# Reading the interface of a minibinder for a DUF1272 protein

The target is a DUF1272 domain-containing protein from the bacterial family Burkholderiaceae. The site in question centres on a short helix with both hydrophobic and polar side chains, bordered by loops and part of a strand.

Target sequence: MLELRPSCEGCGKPLPPNASDAMICTYECTFCEVCALTRLRNVCPNCGGNFQHRPIRTRAQLEKHPARTEPHVGALDEASHARFFERYRDTPPNER

Starting design, a helical minibinder of 63 residues: DYMYYFLRKRSPERIEQFARGVHRAKPGDRRTITLIIRALIRMRDKGIISEEQAIRYIRILLQ

Predicted starting complex, target first:
Amino acid sequence: MLELRPSCEGCGKPLPPNASDAMICTYECTFCEVCALTRLRNVCPNCGGNFQHRPIRTRAQLEKHPARTEPHVGALDEASHARFFERYRDTPPNER
Amino acid sequence: DYMYYFLRKRSPERIEQFARGVHRAKPGDRRTITLIIRALIRMRDKGIISEEQAIRYIRILLQ
């Protein structure tokens, strides 16, 4: 099930379940729009994939399946990002 | 390319919020500002935003 992480893994900005600016990669690494699109330039530091906006879970579904409350453990790996960015900077997401 | 497609789908309010967020996070970052300005100019040229809107968003980035 999609993991709803509580904050941006780049800058710490709160990203509640209804945040419209939360973005995720295929492994659900979670960043705000500013981090994902400017700092990371649409390349995930952990897998190299692109970001998409996180879907909104309804209030009714949150009662059954609550969001994660604890921040994700792990710092943004700048070296890993640099390697993935060099590899994929000129490659469209669907060809990576 | 991704910045144009992201911004063109946003309301003026959301574009403004994004520009303010970029300014707060990286004031004066030429690479980031240039990336966004190129997308805004493309949107103006396509008629998606007015010249006045483009100038407004650029001013937010540079303030």

On the target, the helix presents Glu33, Val34, Leu37 and Thr38. The strand supplies Met23, and the loops add Lys13, Ser20, Asp21, Arg41, Asn42 and His53.

Each round makes a variant of the baseline, the best design so far, and ranks the two against each other. The structures and the effects on binding all come from a prediction model, so they are presumably sensible estimates, but none has been measured.

## Round 1: leucine 35 to phenylalanine

What does a larger, aromatic side chain do at this spot in the binder's third helix?

Prediction: The variant ranks worse. The binder's Leu35 only grazes the target's Leu37, and with phenylalanine the model cannot place the binder with confidence. The rigid ring may not fit the space that leucine occupies.

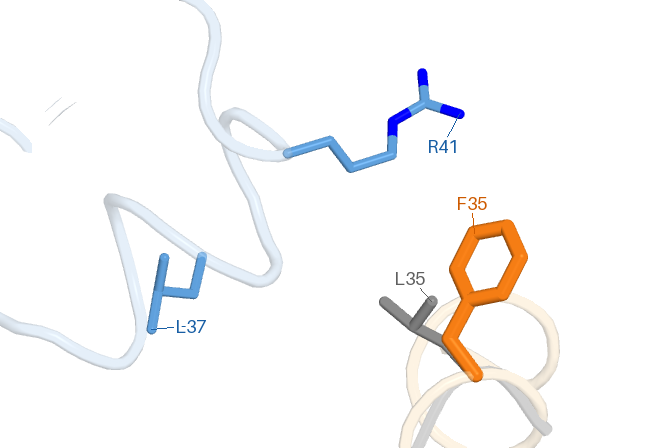
Leucine 35 to phenylalanine, overlaid on the earlier pose, with the old side chain in gray, the new one in orange and the target's Leu37 and Arg41 in blue. Each close-up shows one of several predicted models, with close polar atoms joined by dashes; some don't hold up in repeat predictions, and the text doesn't count them.

## Round 2: leucine 35 to glutamate

How does a negative charge fare at the same position?

Prediction: This is a poorer predicted binder. The light contact with the target's Leu37 gives way to an uncertain binding arrangement. Although the target's Arg41 is nearby, a charge is probably a poor replacement for a hydrophobic side chain here.

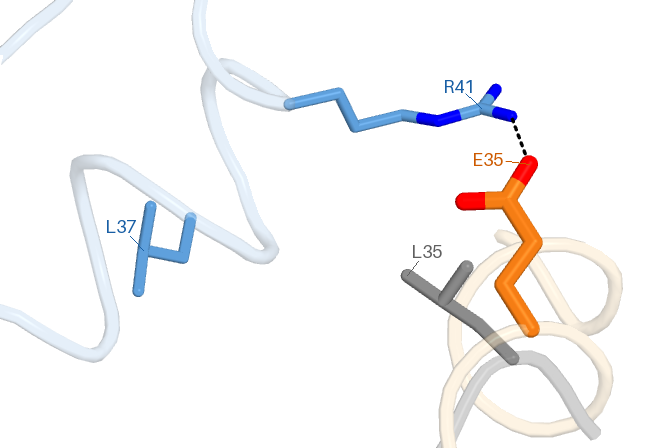
Leucine 35 to glutamate, beside the target's Leu37 and Arg41.

## Round 3: arginine 14 to valine

What if a long, positive residue in the binder's second helix becomes short and hydrophobic?

Prediction: The substitution is predicted to be harmful. Arg14 rests against the target's Ser20 and forms a salt bridge with its Glu33. Valine has neither the reach nor the charge for that, which may be why no reliable complex emerges.

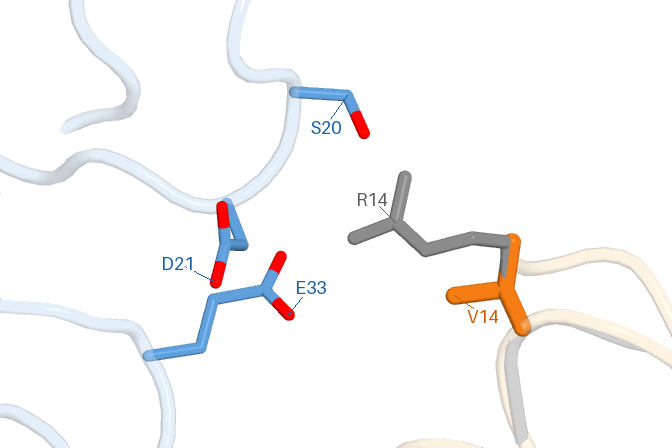
Arginine 14 to valine, overlaid on the earlier pose with the target's Ser20, Asp21 and Glu33.

## Round 4: arginine 14 to tyrosine

Does a large side chain that can form hydrogen bonds suit this position?

Prediction: Tyrosine ranks worse than arginine. It cannot reproduce the salt bridge to the target's Glu33, and the binder's placement becomes doubtful. Size and a polar tip appear not to be enough.

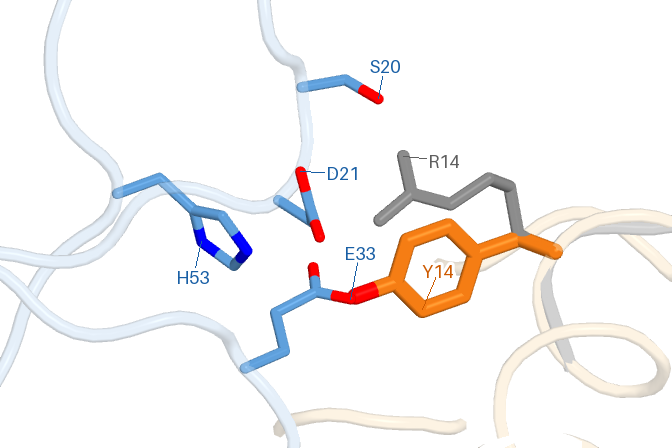
Arginine 14 to tyrosine, overlaid on the earlier pose with the target's Ser20, Asp21, Glu33 and His53.

## Round 5: tyrosine 2 to aspartate

What happens when a small acid replaces a ring at the start of the binder's first helix?

Prediction: The design ranks worse. Tyr2 lies against the target's Leu37, Arg41 and Asn42 and makes a hydrogen bond to the Leu37 backbone. Aspartate is probably too short to cover that surface, and the model settles on no clear arrangement.

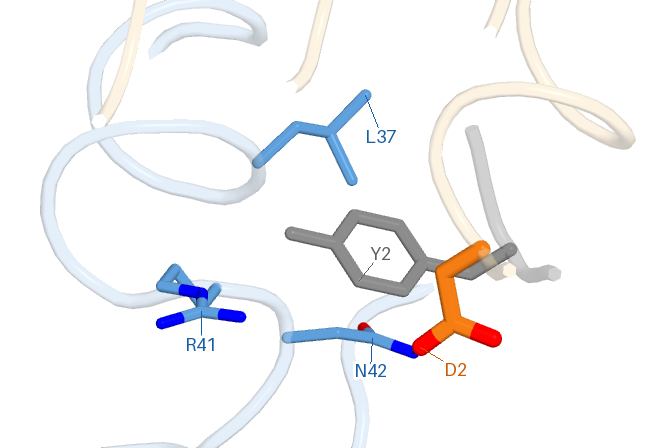
Tyrosine 2 to aspartate, near the target's Leu37, Arg41 and Asn42.

## Round 6: arginine 10 to tyrosine

How does an aromatic residue do in the loop after the binder's first helix?

Prediction: It makes a poorer predicted binder. Arg10 forms a hydrogen bond with the target's His53, whereas the tyrosine variant has no trustworthy fit. A stiff ring may be unable to position its polar group as flexible arginine does.

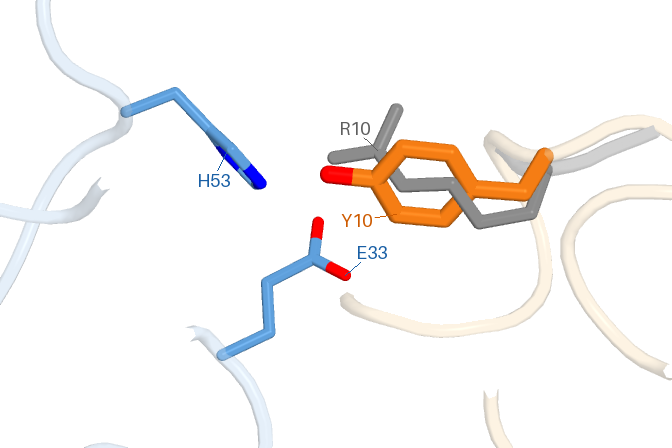
Arginine 10 to tyrosine, overlaid on the earlier pose with the target's Glu33 and His53.

## Round 7: phenylalanine 6 to glycine, arginine 10 to valine, alanine 25 to leucine

What comes of changing the binder's first helix, the following loop and the second helix together?

Prediction: The combination ranks worse, so the starting design remains the baseline. There, Phe6 contacts the target's Glu33, Leu37 and His53, Arg10 bonds to that histidine, and Ala25 just brushes the target's Val34. The variant cannot be placed reliably. Losing the ring and the hydrogen bond could both matter, but the individual effects cannot be separated.

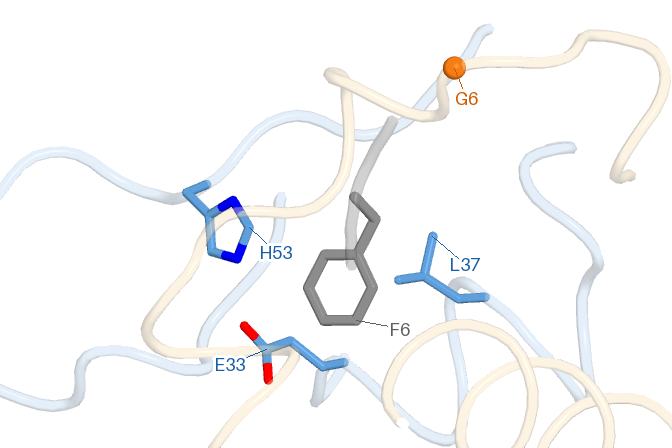
Phenylalanine 6 to glycine, overlaid on the earlier pose with the target's Glu33, Leu37 and His53.

## Round 8: threonine 32 to serine

What does removing a methyl group from the binder's third helix do?

Prediction: The variant ranks far better and becomes the baseline. Ser32 sits against the target's Thr38, just as threonine does, and the neighbouring binder residue Arg31 gains a contact with the target's Arg41. The smaller side chain may let the helix settle differently, but so modest a change in contacts does not explain the size of the gain.

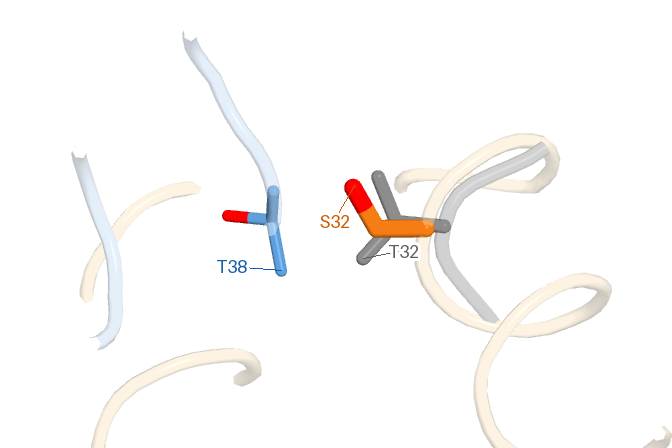
Threonine 32 to serine, next to the target's Thr38.

## Round 9: phenylalanine 6 to proline

How does the binder respond to proline within its first helix?

Prediction: The substitution is predicted to be very harmful. It removes the ring that covers the target's Glu33, Leu37 and His53, and the complex becomes uncertain. Proline also lacks the backbone hydrogen that helices use for bonding, so it may distort the binder itself.

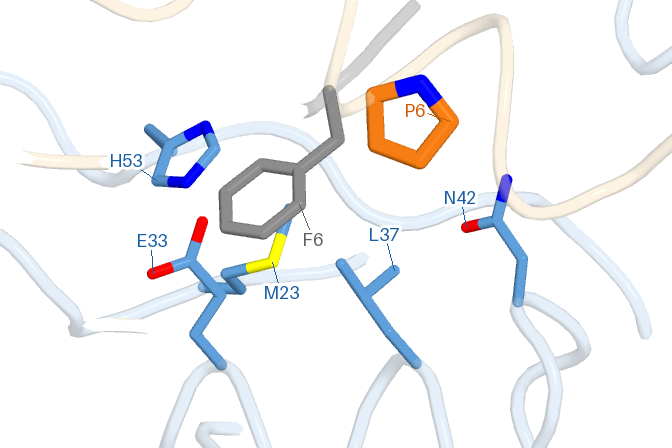
Phenylalanine 6 to proline, with the target's Met23, Glu33, Leu37, Asn42 and His53.

## Round 10: leucine 35 to valine

What if this third-helix residue stays hydrophobic but gets smaller?

Prediction: The design ranks far worse. Leucine's faint contact with the target's Leu37 hardly accounts for this, yet the valine variant has no dependable placement. Since phenylalanine and glutamate also rank worse, leucine's particular shape may help hold the binder's helices in position.

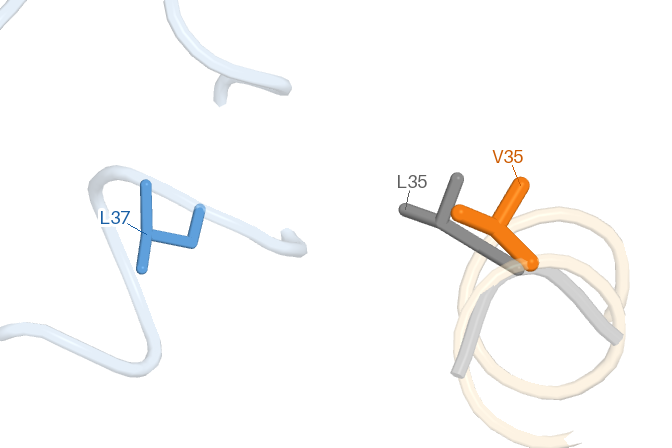
Leucine 35 to valine, beside the target's Leu37.

## Round 11: arginine 14 to glutamine

Can a flexible, polar, neutral side chain take arginine's place in the second helix?

Prediction: The result is a far poorer predicted binder. Glutamine cannot form the baseline's salt bridge with the target's Glu33, and the model is unsure where the binder sits. Taken with valine and tyrosine, this suggests that the position needs arginine's reach, its charge or both.

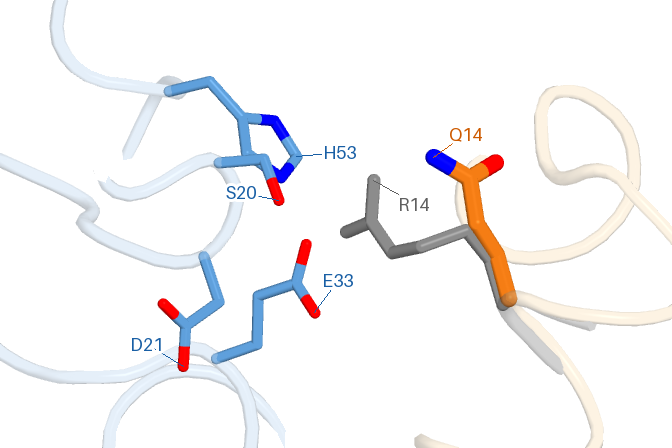
Arginine 14 to glutamine, overlaid on the earlier pose with the target's Ser20, Asp21, Glu33 and His53.

## Round 12: phenylalanine 18 to glutamine

How does a polar amide compare with a ring in the middle of the binder's second helix?

Prediction: It ranks far worse. Phe18 lies across Glu33, Val34 and Leu37 on the target's helix, while glutamine yields no convincing complex. This largely hydrophobic patch probably needs a nonpolar partner to shield it from water.

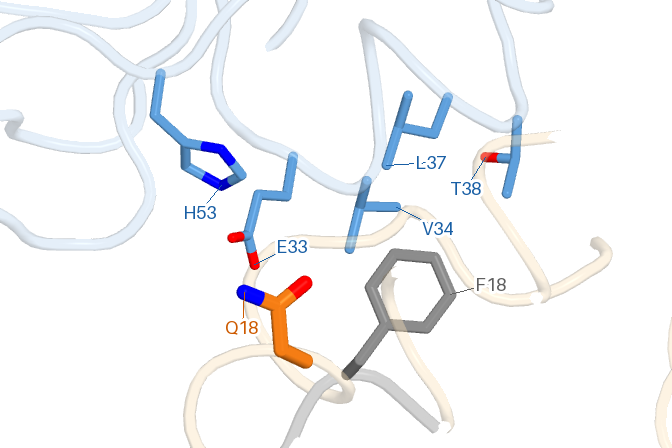
Phenylalanine 18 to glutamine, overlaid on the earlier pose with the target's Glu33, Val34, Leu37, Thr38 and His53.

## Round 13: valine 22 to leucine

What does an extra carbon do one turn further along that helix?

Prediction: It is predicted to be very harmful. The binder's Val22 nestles against the target's Val34, and with leucine the binding arrangement is unresolved. Both side chains are hydrophobic, so shape is the likely issue: the longer one may hold the helices apart.

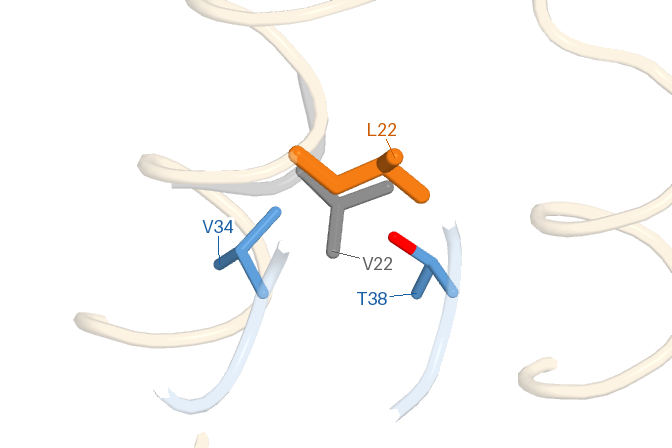
Valine 22 to leucine, near the target's Val34 and Thr38.

## Round 14: lysine 26 to methionine

What happens when a long side chain in the loop after the binder's second helix becomes uncharged?

Prediction: This is a better predicted binder, and Met26 joins Ser32 in the baseline. Lys26 makes no lasting contact with the target, whereas methionine rests on the target's Thr38 and Arg39. A flexible, nonpolar chain plausibly suits the threonine methyl group and the arginine's carbon stem, without bringing positive charges together.

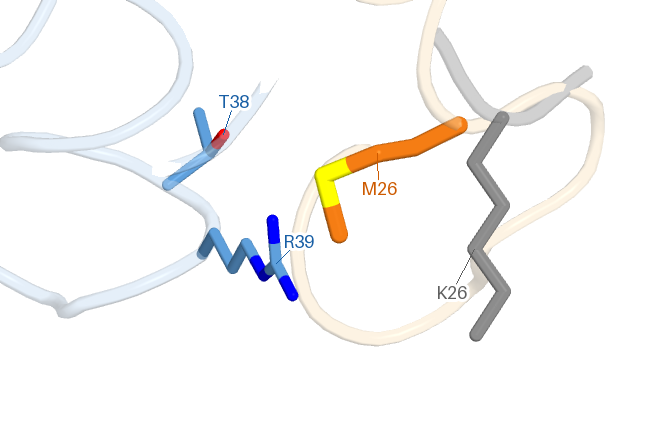
Lysine 26 to methionine, with the target's Thr38 and Arg39.

## Round 15: arginine 14 to glutamine, glycine 21 to isoleucine, arginine 31 to glutamate

What if the binder's second helix loses a charge and gains bulk while a charge in its third is reversed?

Prediction: The variant ranks far worse. Locally, some changes look attractive. Ile21 presses on the target's Val34, which glycine only skims, and Glu31 turns a like-charge encounter with the target's Arg41 into a salt bridge. However, Gln14 loses the salt bridge to the target's Glu33 and finds no steady partner, and the binder's Phe18 also loses touch with Glu33. Given round 11, glutamine is the likeliest cause, and the other substitutions remain untested on their own.

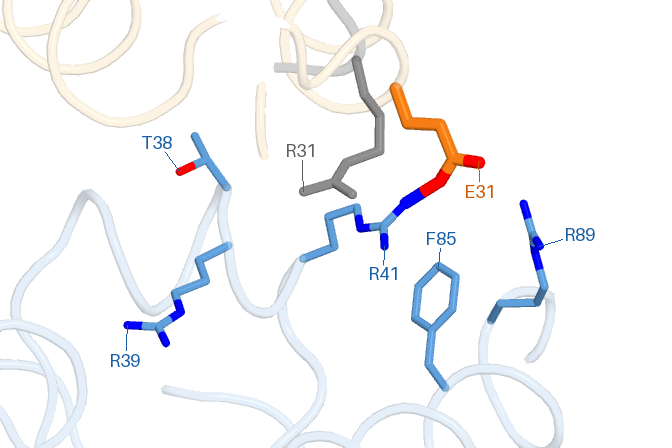
Arginine 31 to glutamate, with the target's Thr38, Arg39, Arg41, Phe85 and Arg89.

## Round 16: phenylalanine 18 to tryptophan

Does a larger aromatic group suit the middle of the second helix?

Prediction: Tryptophan gives a far poorer predicted binder. In this baseline, Phe18 meets the target's Glu33 and Val34, and the variant cannot be positioned with any certainty. Alongside the glutamine result, this points to a need for both hydrophobic character and a particular size.

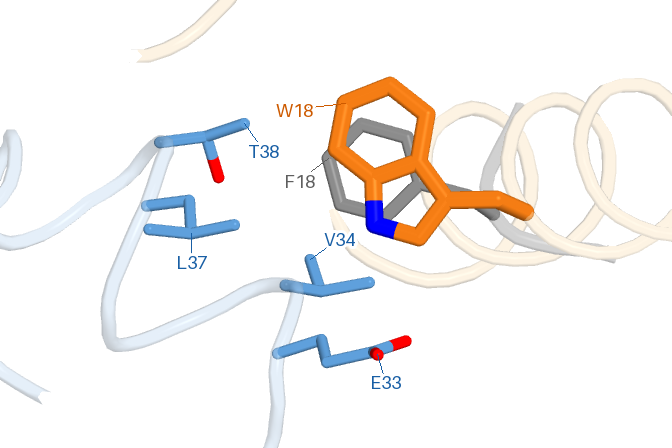
Phenylalanine 18 to tryptophan, with the target's Glu33, Val34, Leu37 and Thr38.

## Round 17: tyrosine 2 to phenylalanine

What is the effect of keeping this first-helix ring but removing its hydroxyl group?

Prediction: The design ranks worse. Phe2 still contacts the target's Leu37, Arg41 and Asn42, but the hydrogen bond to the Leu37 backbone is gone. That bond seems to be useful in this baseline.

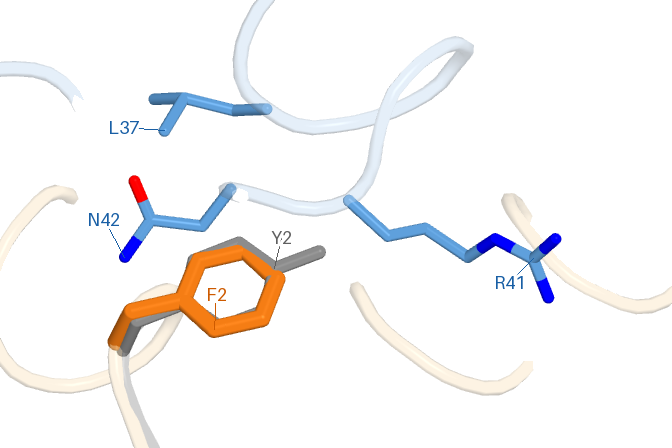
Tyrosine 2 to phenylalanine, beside the target's Leu37, Arg41 and Asn42.

## Round 18: valine 22 to asparagine

How does a polar residue of similar size fare at this second-helix position?

Prediction: The substitution is predicted to be very harmful. Val22 now touches the target's Val34 and Thr38, and asparagine leaves the complex poorly defined. Burying an amide against nonpolar groups is probably costly. With the leucine result, this suggests a position that prefers something both compact and hydrophobic.

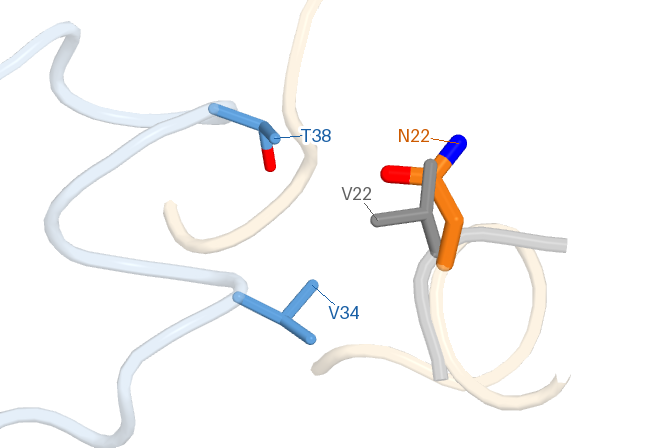
Valine 22 to asparagine, overlaid on the earlier pose with the target's Val34 and Thr38.

## Round 19: tyrosine 2 to phenylalanine, phenylalanine 6 to glutamate, serine 32 to threonine

What happens when the binder's first helix loses a hydroxyl and gains an acid, while its third regains a methyl group?

Prediction: The combination ranks better, and all three substitutions enter the baseline. Phe2 stays against the target's Leu37, Arg41 and Asn42, without the backbone hydrogen bond. Glu6 keeps the contact with the target's Leu37 but gives up Glu33 and His53. Thr32, like serine, touches the target's Thr38.

The binder's arginines also change partners. Arg10 gains a salt bridge with the target's Glu33 and a contact with its Leu37, while Arg14 trades its Glu33 salt bridge for a hydrogen bond to the target's His53. Elsewhere, the binder's Met26 leaves the target's Arg39, and the charge of the binder's Arg31 is no longer close to the target's Arg41.

Replacing the Phe6 ring may give the arginines room to rearrange, but no single substitution can take the credit. Phe2 alone ranks worse in round 17, and serine far outranks threonine in round 8, so these effects appear to depend on their surroundings.

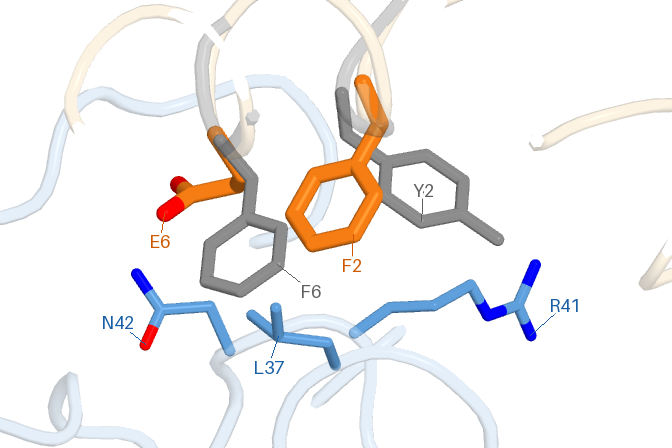
Tyrosine 2 to phenylalanine and phenylalanine 6 to glutamate, with the old binder overlaid on the new pose beside the target's Leu37, Arg41 and Asn42.

## The resulting design

The round 19 variant is the best overall. It ranks far better than the start, and its interface is predicted with confidence. It differs from the starting design by tyrosine 2 to phenylalanine, phenylalanine 6 to glutamate and lysine 26 to methionine.

Final sequence: DFMYYELRKRSPERIEQFARGVHRAMPGDRRTITLIIRALIRMRDKGIISEEQAIRYIRILLQ

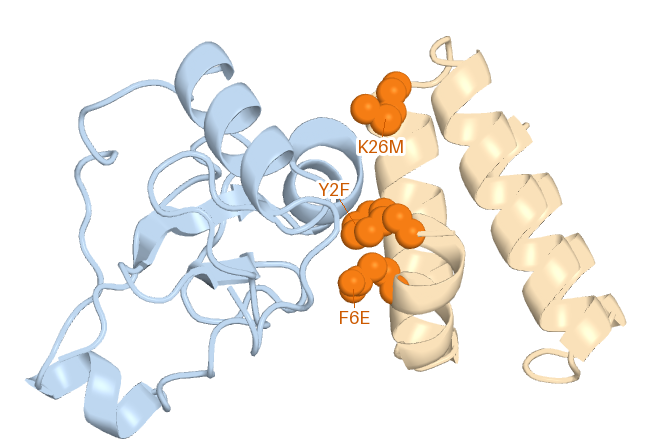
The whole final complex, with the target in pale blue, the binder in pale orange and the side chains that differ from the start as orange spheres.

## What this target wants from a binder

The predictions favor a closely fitted hydrophobic cover for the target's Val34, Leu37 and Thr38. On the binder, that means phenylalanine at 18, compact valine at 22 and methionine reaching in from 26. Leucine is preferred at 35 despite its slight contact. Position 2 favors an aromatic ring against the target's Leu37, Arg41 and Asn42, and position 32 a small hydroxyl-bearing residue, with the exact choice at each depending on the rest of the design.

Around that core, the predictions favor arginines at binder positions 10 and 14, which engage the target's Glu33 and His53 in either pairing. In the final model, the binder's Arg14 and Gln17 also form hydrogen bonds with the target's Ser20.

The changes to avoid, by these predictions, are replacing either arginine, putting larger or polar residues at 18 or 22, swapping out Leu35 and placing aspartate at 2. Position 6 can trade its ring for glutamate in the combination tested, but proline is disfavored there, and possibly glycine too.